Biochemist: Which surface of the target does this antibody Fv cover?

Structural biologist: A mostly helical face, mixing hydrophobic and charged side chains, on an HTH-type FeoC domain-containing transcriptional regulator from Haematospirillum. The structures and outcomes we discuss are all computed, and none rests on a binding measurement.

Biochemist: The target sequence is: MNSLFAIRHCLQTYGPLSAADIAAHVNSTEEAVEPLIERWIAKGKARRITAPPPCGTRRGGCTTCPSVSVDLYEWV

The starting Fv is: VH: QVQLQESGGGLVNLGGSMTLSCVASGFTFDGYFMSWVRQTPEKTLELVAAIPDPDGFTYYPDTLKGRVTISRDNAKKTLYLQMSSLNFEDTALYYCAREDLTSSYFDYWGQGTTVTVSS VL: DIELTQSPPSLPVSLGDQVSISCRSSQSLLSFSGNNYLHWYLQKPGQSPKLVIYKASNRESGVPDRFSGSGSGTDFTLKISRVAAEDLGLYFCSQGGKEPETFGSGTKLEIK

How do we name residues?

Structural biologist: Numbering is sequential along each chain, rather than by an antibody scheme. Binder residues are marked heavy or light, and the rest are the target's. Each variant is compared with the template, the best design so far.

Biochemist: What happens with light F32W and light G97P?

Structural biologist: They bring a large predicted loss. Light Phe32, in CDR-L1, rests against Arg48, while light Gly97, in CDR-L3, grazes Ala42. Extra bulk or a stiffened backbone could be responsible, but the variant has no reliable pose to examine.

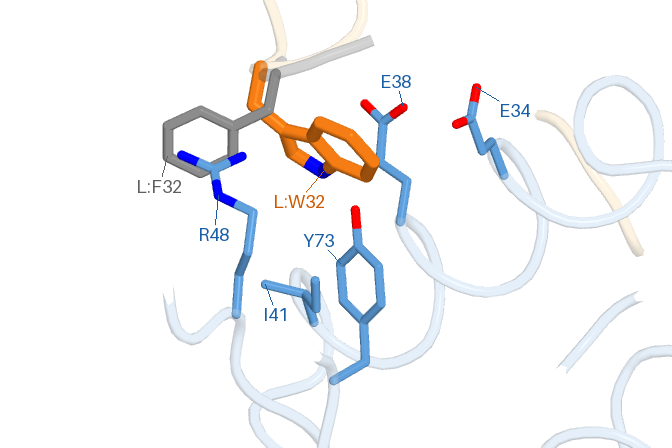
Light F32W near target Glu34, Glu38, Ile41, Arg48 and Tyr73, with the old side chain gray, the new one orange and target residues blue. Here and below, any dashes link polar atoms that lie close in one sampled model; the description keeps to bonds found in a majority of the models.

Biochemist: And heavy D53S and F57N with light S31Y?

Structural biologist: That comes out level in the prediction, so the template stays. In CDR-H2, heavy Ser53 gives up the aspartate's salt bridge to Arg8 and most contact with Phe5, and heavy Asn57 hardly reaches Lys45. Light Tyr31 trades a hydrogen bond to Glu38 for packing against Glu38 and Ile41, which may offset those losses.

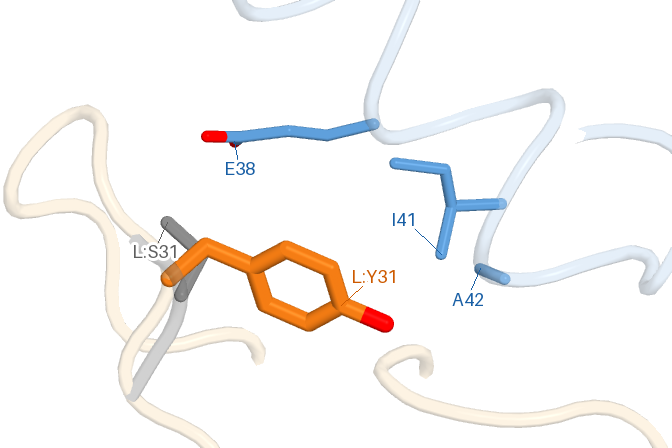
Light S31Y beside target Glu38, Ile41 and Ala42.

Biochemist: How about heavy F33I with light S31A and F32L?

Structural biologist: This is predicted to impair binding severely, and no dependable pose emerges. In the template, heavy Phe33 of CDR-H1 nestles against Leu4, Phe5, Trp40 and Lys43, a patch isoleucine may fill poorly. But the light Ser31 hydroxyl and light Phe32 ring also disappear, so the cause is unresolved.

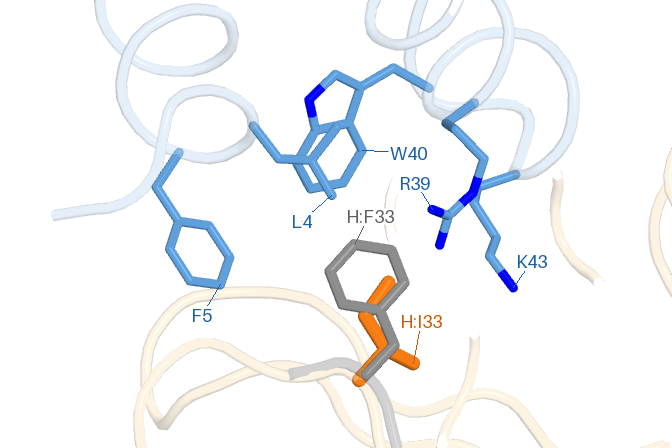
Heavy F33I, laid onto the earlier design's pose, with target Leu4, Phe5, Arg39, Trp40 and Lys43.

Biochemist: What about heavy S104P with light F32D and S33G?

Structural biologist: It falls far behind in the prediction, again without a trustworthy pose. The mutations remove hydroxyls that hydrogen-bond from heavy Ser104, in CDR-H3, to Arg39 and from light Ser33 to Glu38. An aspartate near Arg48 sounds attractive, but Glu34 and Glu38 might repel it.

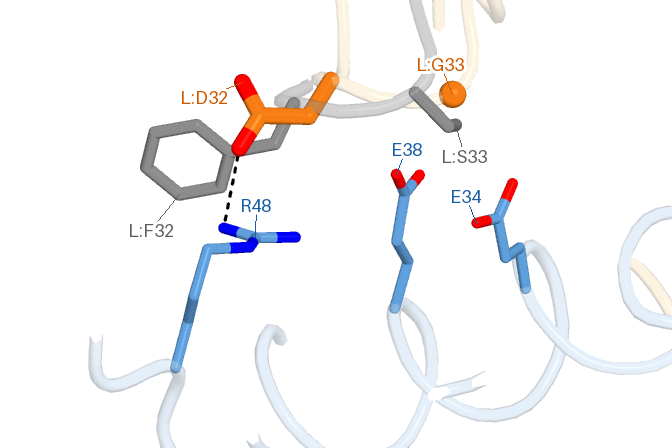
Light F32D and S33G with target Glu34, Glu38 and Arg48.

Biochemist: Suppose we combine heavy G31W, heavy S104E and light F32K.

Structural biologist: The predicted loss is large. Heavy Gly31, in CDR-H1, only brushes Asn2 and Phe5, and heavy Ser104 bonds to Arg39. Lysine replaces the ring against Arg48 with a like charge, a possible liability, though the pose is too uncertain to tell.

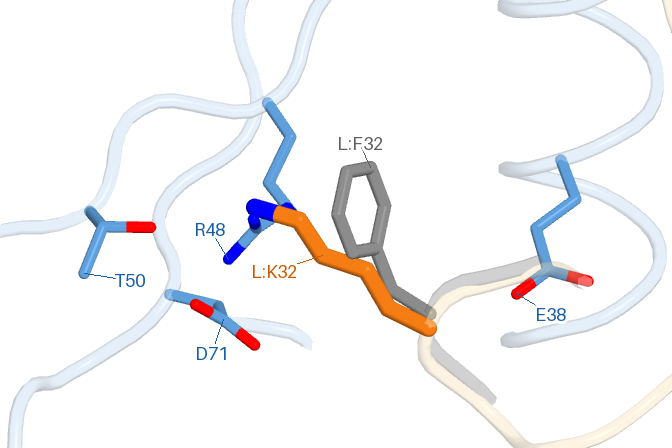
Light F32K, laid onto the earlier design's pose, with target Glu38, Arg48, Thr50 and Asp71.

Biochemist: What do light S33T and Y37N do?

Structural biologist: They are predicted to impair binding. Both CDR-L1 side chains still hydrogen-bond to Glu38, but light Thr33 loses the backbone bond, and light Asn37 lacks the tyrosine's packing on that glutamate. Polar side-chain partners alone may not be enough there.

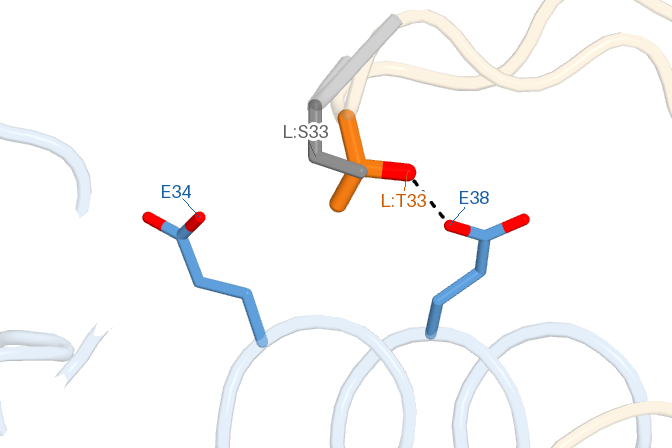
Light S33T with target Glu34 and Glu38.

Biochemist: And light S33F by itself?

Structural biologist: It comes out ahead in the prediction and becomes the template. The hydroxyl's bond to Glu38 goes, but the backbone bond survives, and the ring lies against Glu34, Glu38 and Tyr73. Light Asn35 now bonds to Glu38, and light Phe32 reaches Asp71. The added packing seems to outweigh the loss of backbone bonds from heavy Asp100 and Leu101 to Arg39.

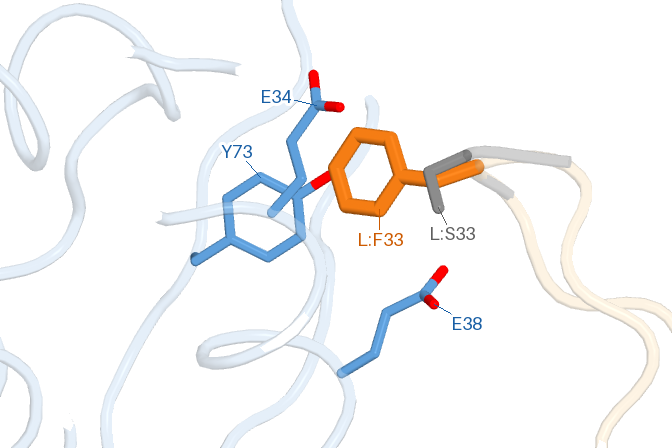
Light S33F with target Glu34, Glu38 and Tyr73.

Biochemist: From there, what about heavy S103L with light F33L?

Structural biologist: The pair is predicted to impair binding greatly. Light Leu33 keeps the Glu34 and Glu38 contacts but misses Tyr73. Heavy Leu103, in CDR-H3, skims Arg39 as serine did. I suspect the missing aromatic contact, although the mutations aren't separated.

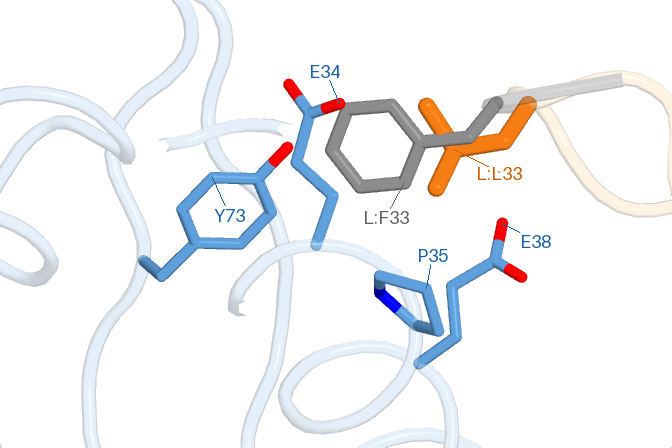
Light F33L with target Glu34, Pro35, Glu38 and Tyr73.

Biochemist: How does heavy S103E fare with light F32R and N35H?

Structural biologist: It gives a predicted loss. Light Arg32 forms a salt bridge with Asp71 but puts positive charge beside Arg48. Light His35 loses the asparagine's hydrogen bond to Glu38, and heavy Glu103 only grazes Pro35 and Arg39. The new salt bridge apparently cannot compensate.

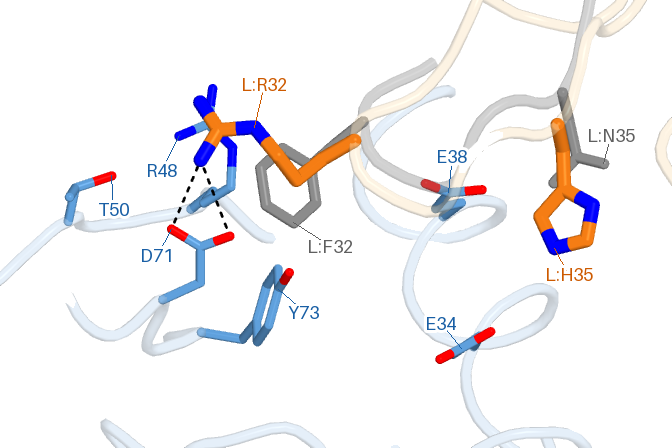
Light F32R and N35H with target Glu34, Glu38, Arg48, Thr50, Asp71 and Tyr73.

Biochemist: What does heavy G31Y do alone?

Structural biologist: Predicted binding is essentially unchanged, and it isn't kept. Tyrosine retains the template's backbone hydrogen bond to Asn2 and adds packing there, while heavy Pro54 slips off Phe5. The two may cancel.

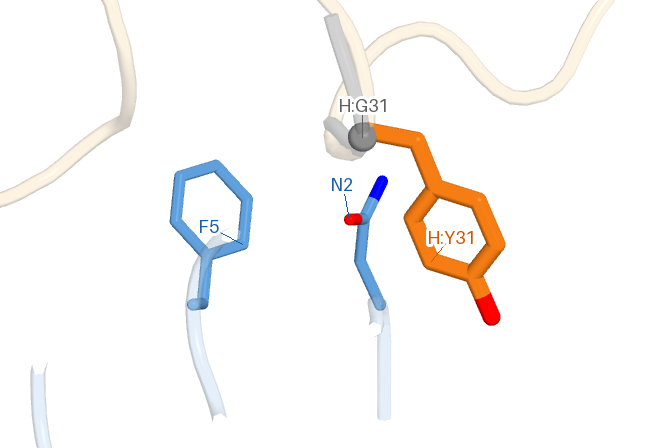
Heavy G31Y with target Asn2 and Phe5.

Biochemist: And light S31W with light F32R?

Structural biologist: That comes out far behind in the prediction. Light Trp31 covers Glu38, Ile41 and Ala42 but sacrifices the serine's hydrogen bond to Glu38. Light Arg32 again pairs with Asp71 while close to Arg48. Repulsion may contribute, and bulk alone is a doubtful explanation, since tyrosine was tolerated at light position 31 in another combination.

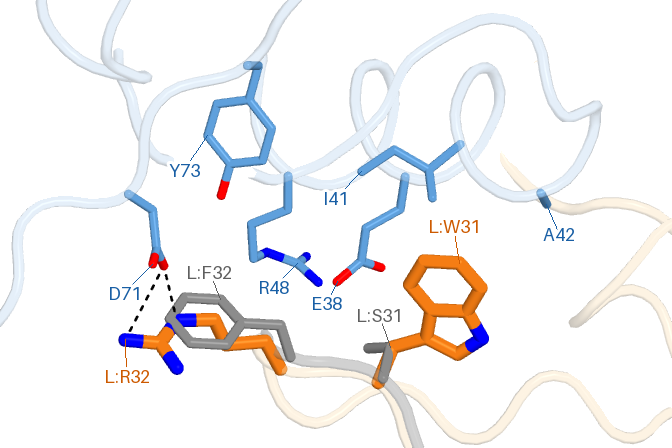
Light F32R and S31W with target Glu38, Ile41, Ala42, Arg48, Asp71 and Tyr73.

Biochemist: What about light G96W?

Structural biologist: It is predicted to impair binding. This CDR-L3 glycine lies at the fringe of Arg39 and Ala42, and tryptophan merely brushes Ala42 and Lys43. The contacts don't explain the loss, though the loop may accommodate a large ring poorly.

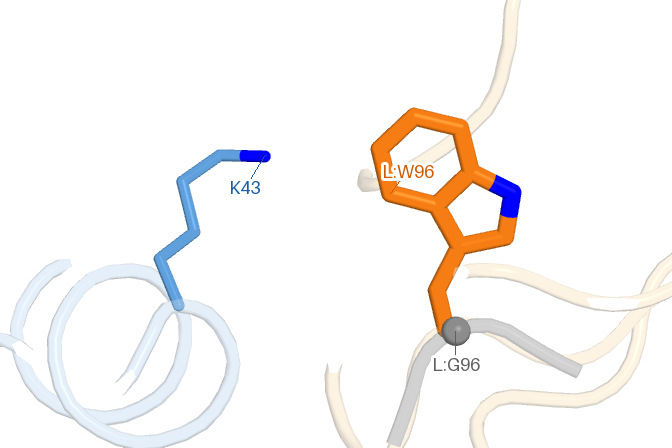
Light G96W with target Lys43.

Biochemist: Suppose heavy G31Y comes with heavy S104G and light G97V.

Structural biologist: Together they give a predicted gain and form the new template. Heavy Tyr31 again packs against Asn2. Heavy Gly104 and light Val97 make only glancing contact with Arg39 and Ala42 respectively, like the residues they replace, while heavy Phe57 picks up Lys43. Since heavy G31Y alone was neutral, the others probably matter, perhaps through loop shape.

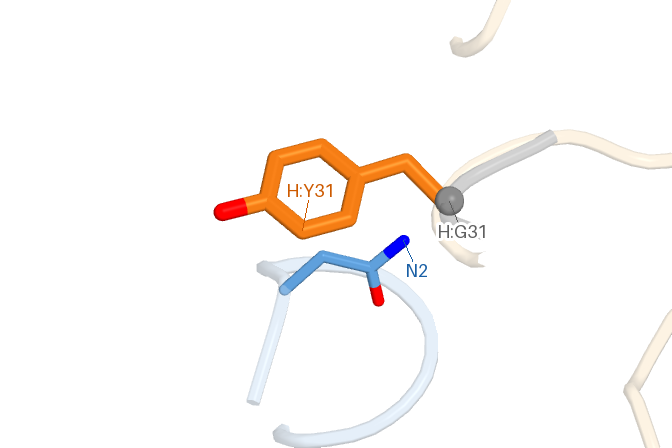
Heavy G31Y with target Asn2.

Biochemist: How about heavy P52L with light G96S?

Structural biologist: They are predicted to improve binding, and both are carried forward. In CDR-H2, proline scarcely reached Phe5, whereas heavy Leu52 packs against Phe5 and Trp40. Light Ser96 preserves the backbone hydrogen bond that glycine makes to Arg39 in this template. Filling the hydrophobic patch is the likelier cause, though neither mutation is tested alone.

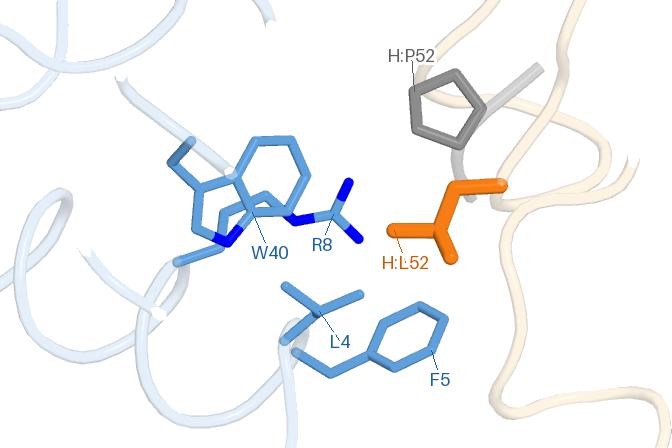
Heavy P52L with target Leu4, Phe5, Arg8 and Trp40.

Biochemist: And heavy L52F?

Structural biologist: It comes out about even in the prediction, so leucine stays. The ring keeps Phe5 and Trp40 and extends to Leu4 and Arg8, suggesting that leucine already supplies the useful packing.

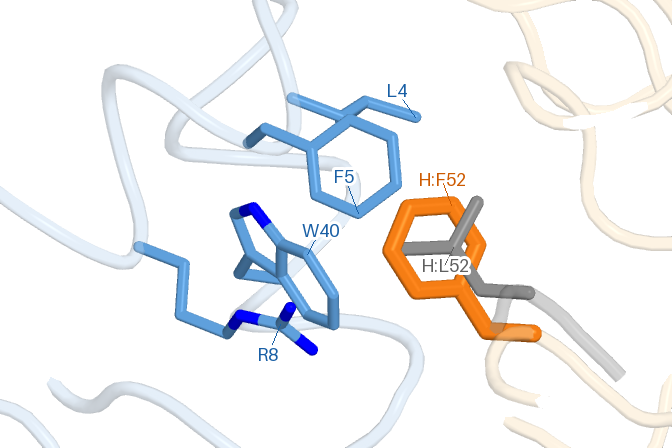
Heavy L52F with target Leu4, Phe5, Arg8 and Trp40.

Biochemist: Which design is best overall?

Structural biologist: The one carrying heavy G31Y, P52L and S104G with light S33F, G96S and G97V. It comes out far ahead of the start in the prediction, with a confidently modelled interface.

Its sequence is: VH: QVQLQESGGGLVNLGGSMTLSCVASGFTFDYYFMSWVRQTPEKTLELVAAILDPDGFTYYPDTLKGRVTISRDNAKKTLYLQMSSLNFEDTALYYCAREDLTSGYFDYWGQGTTVTVSS VL: DIELTQSPPSLPVSLGDQVSISCRSSQSLLSFFGNNYLHWYLQKPGQSPKLVIYKASNRESGVPDRFSGSGSGTDFTLKISRVAAEDLGLYFCSQSVKEPETFGSGTKLEIK

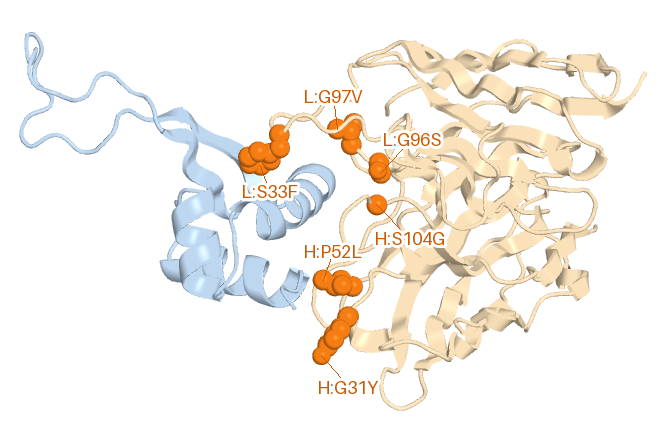
The whole final complex, with the target pale blue, the binder pale orange and side chains that differ from the start as orange spheres.

Biochemist: So what does this target want from a binder?

Structural biologist: The predictions favor hydrophobic cover for Leu4, Phe5 and Trp40, supplied by heavy Phe33, Phe57 and leucine or phenylalanine at heavy position 52. They favor an aromatic at light position 33 reaching Tyr73, with light Ser31, Asn35 and Tyr37 hydrogen-bonding to Glu38. Acidic side chains meet the basic ones: heavy Glu99 pairs with Arg39 and Lys43, light Glu99 and Glu101 with Lys43, and heavy Asp53, which seems more replaceable, with Arg8.

Light Phe32 looks worth keeping against Arg48 and Asp71, since every variant replacing it falls behind, though always alongside other mutations. The predictions argue against positive charge there, tryptophan at light position 96 and, more tentatively, giving up the rings of light Phe33 or Tyr37.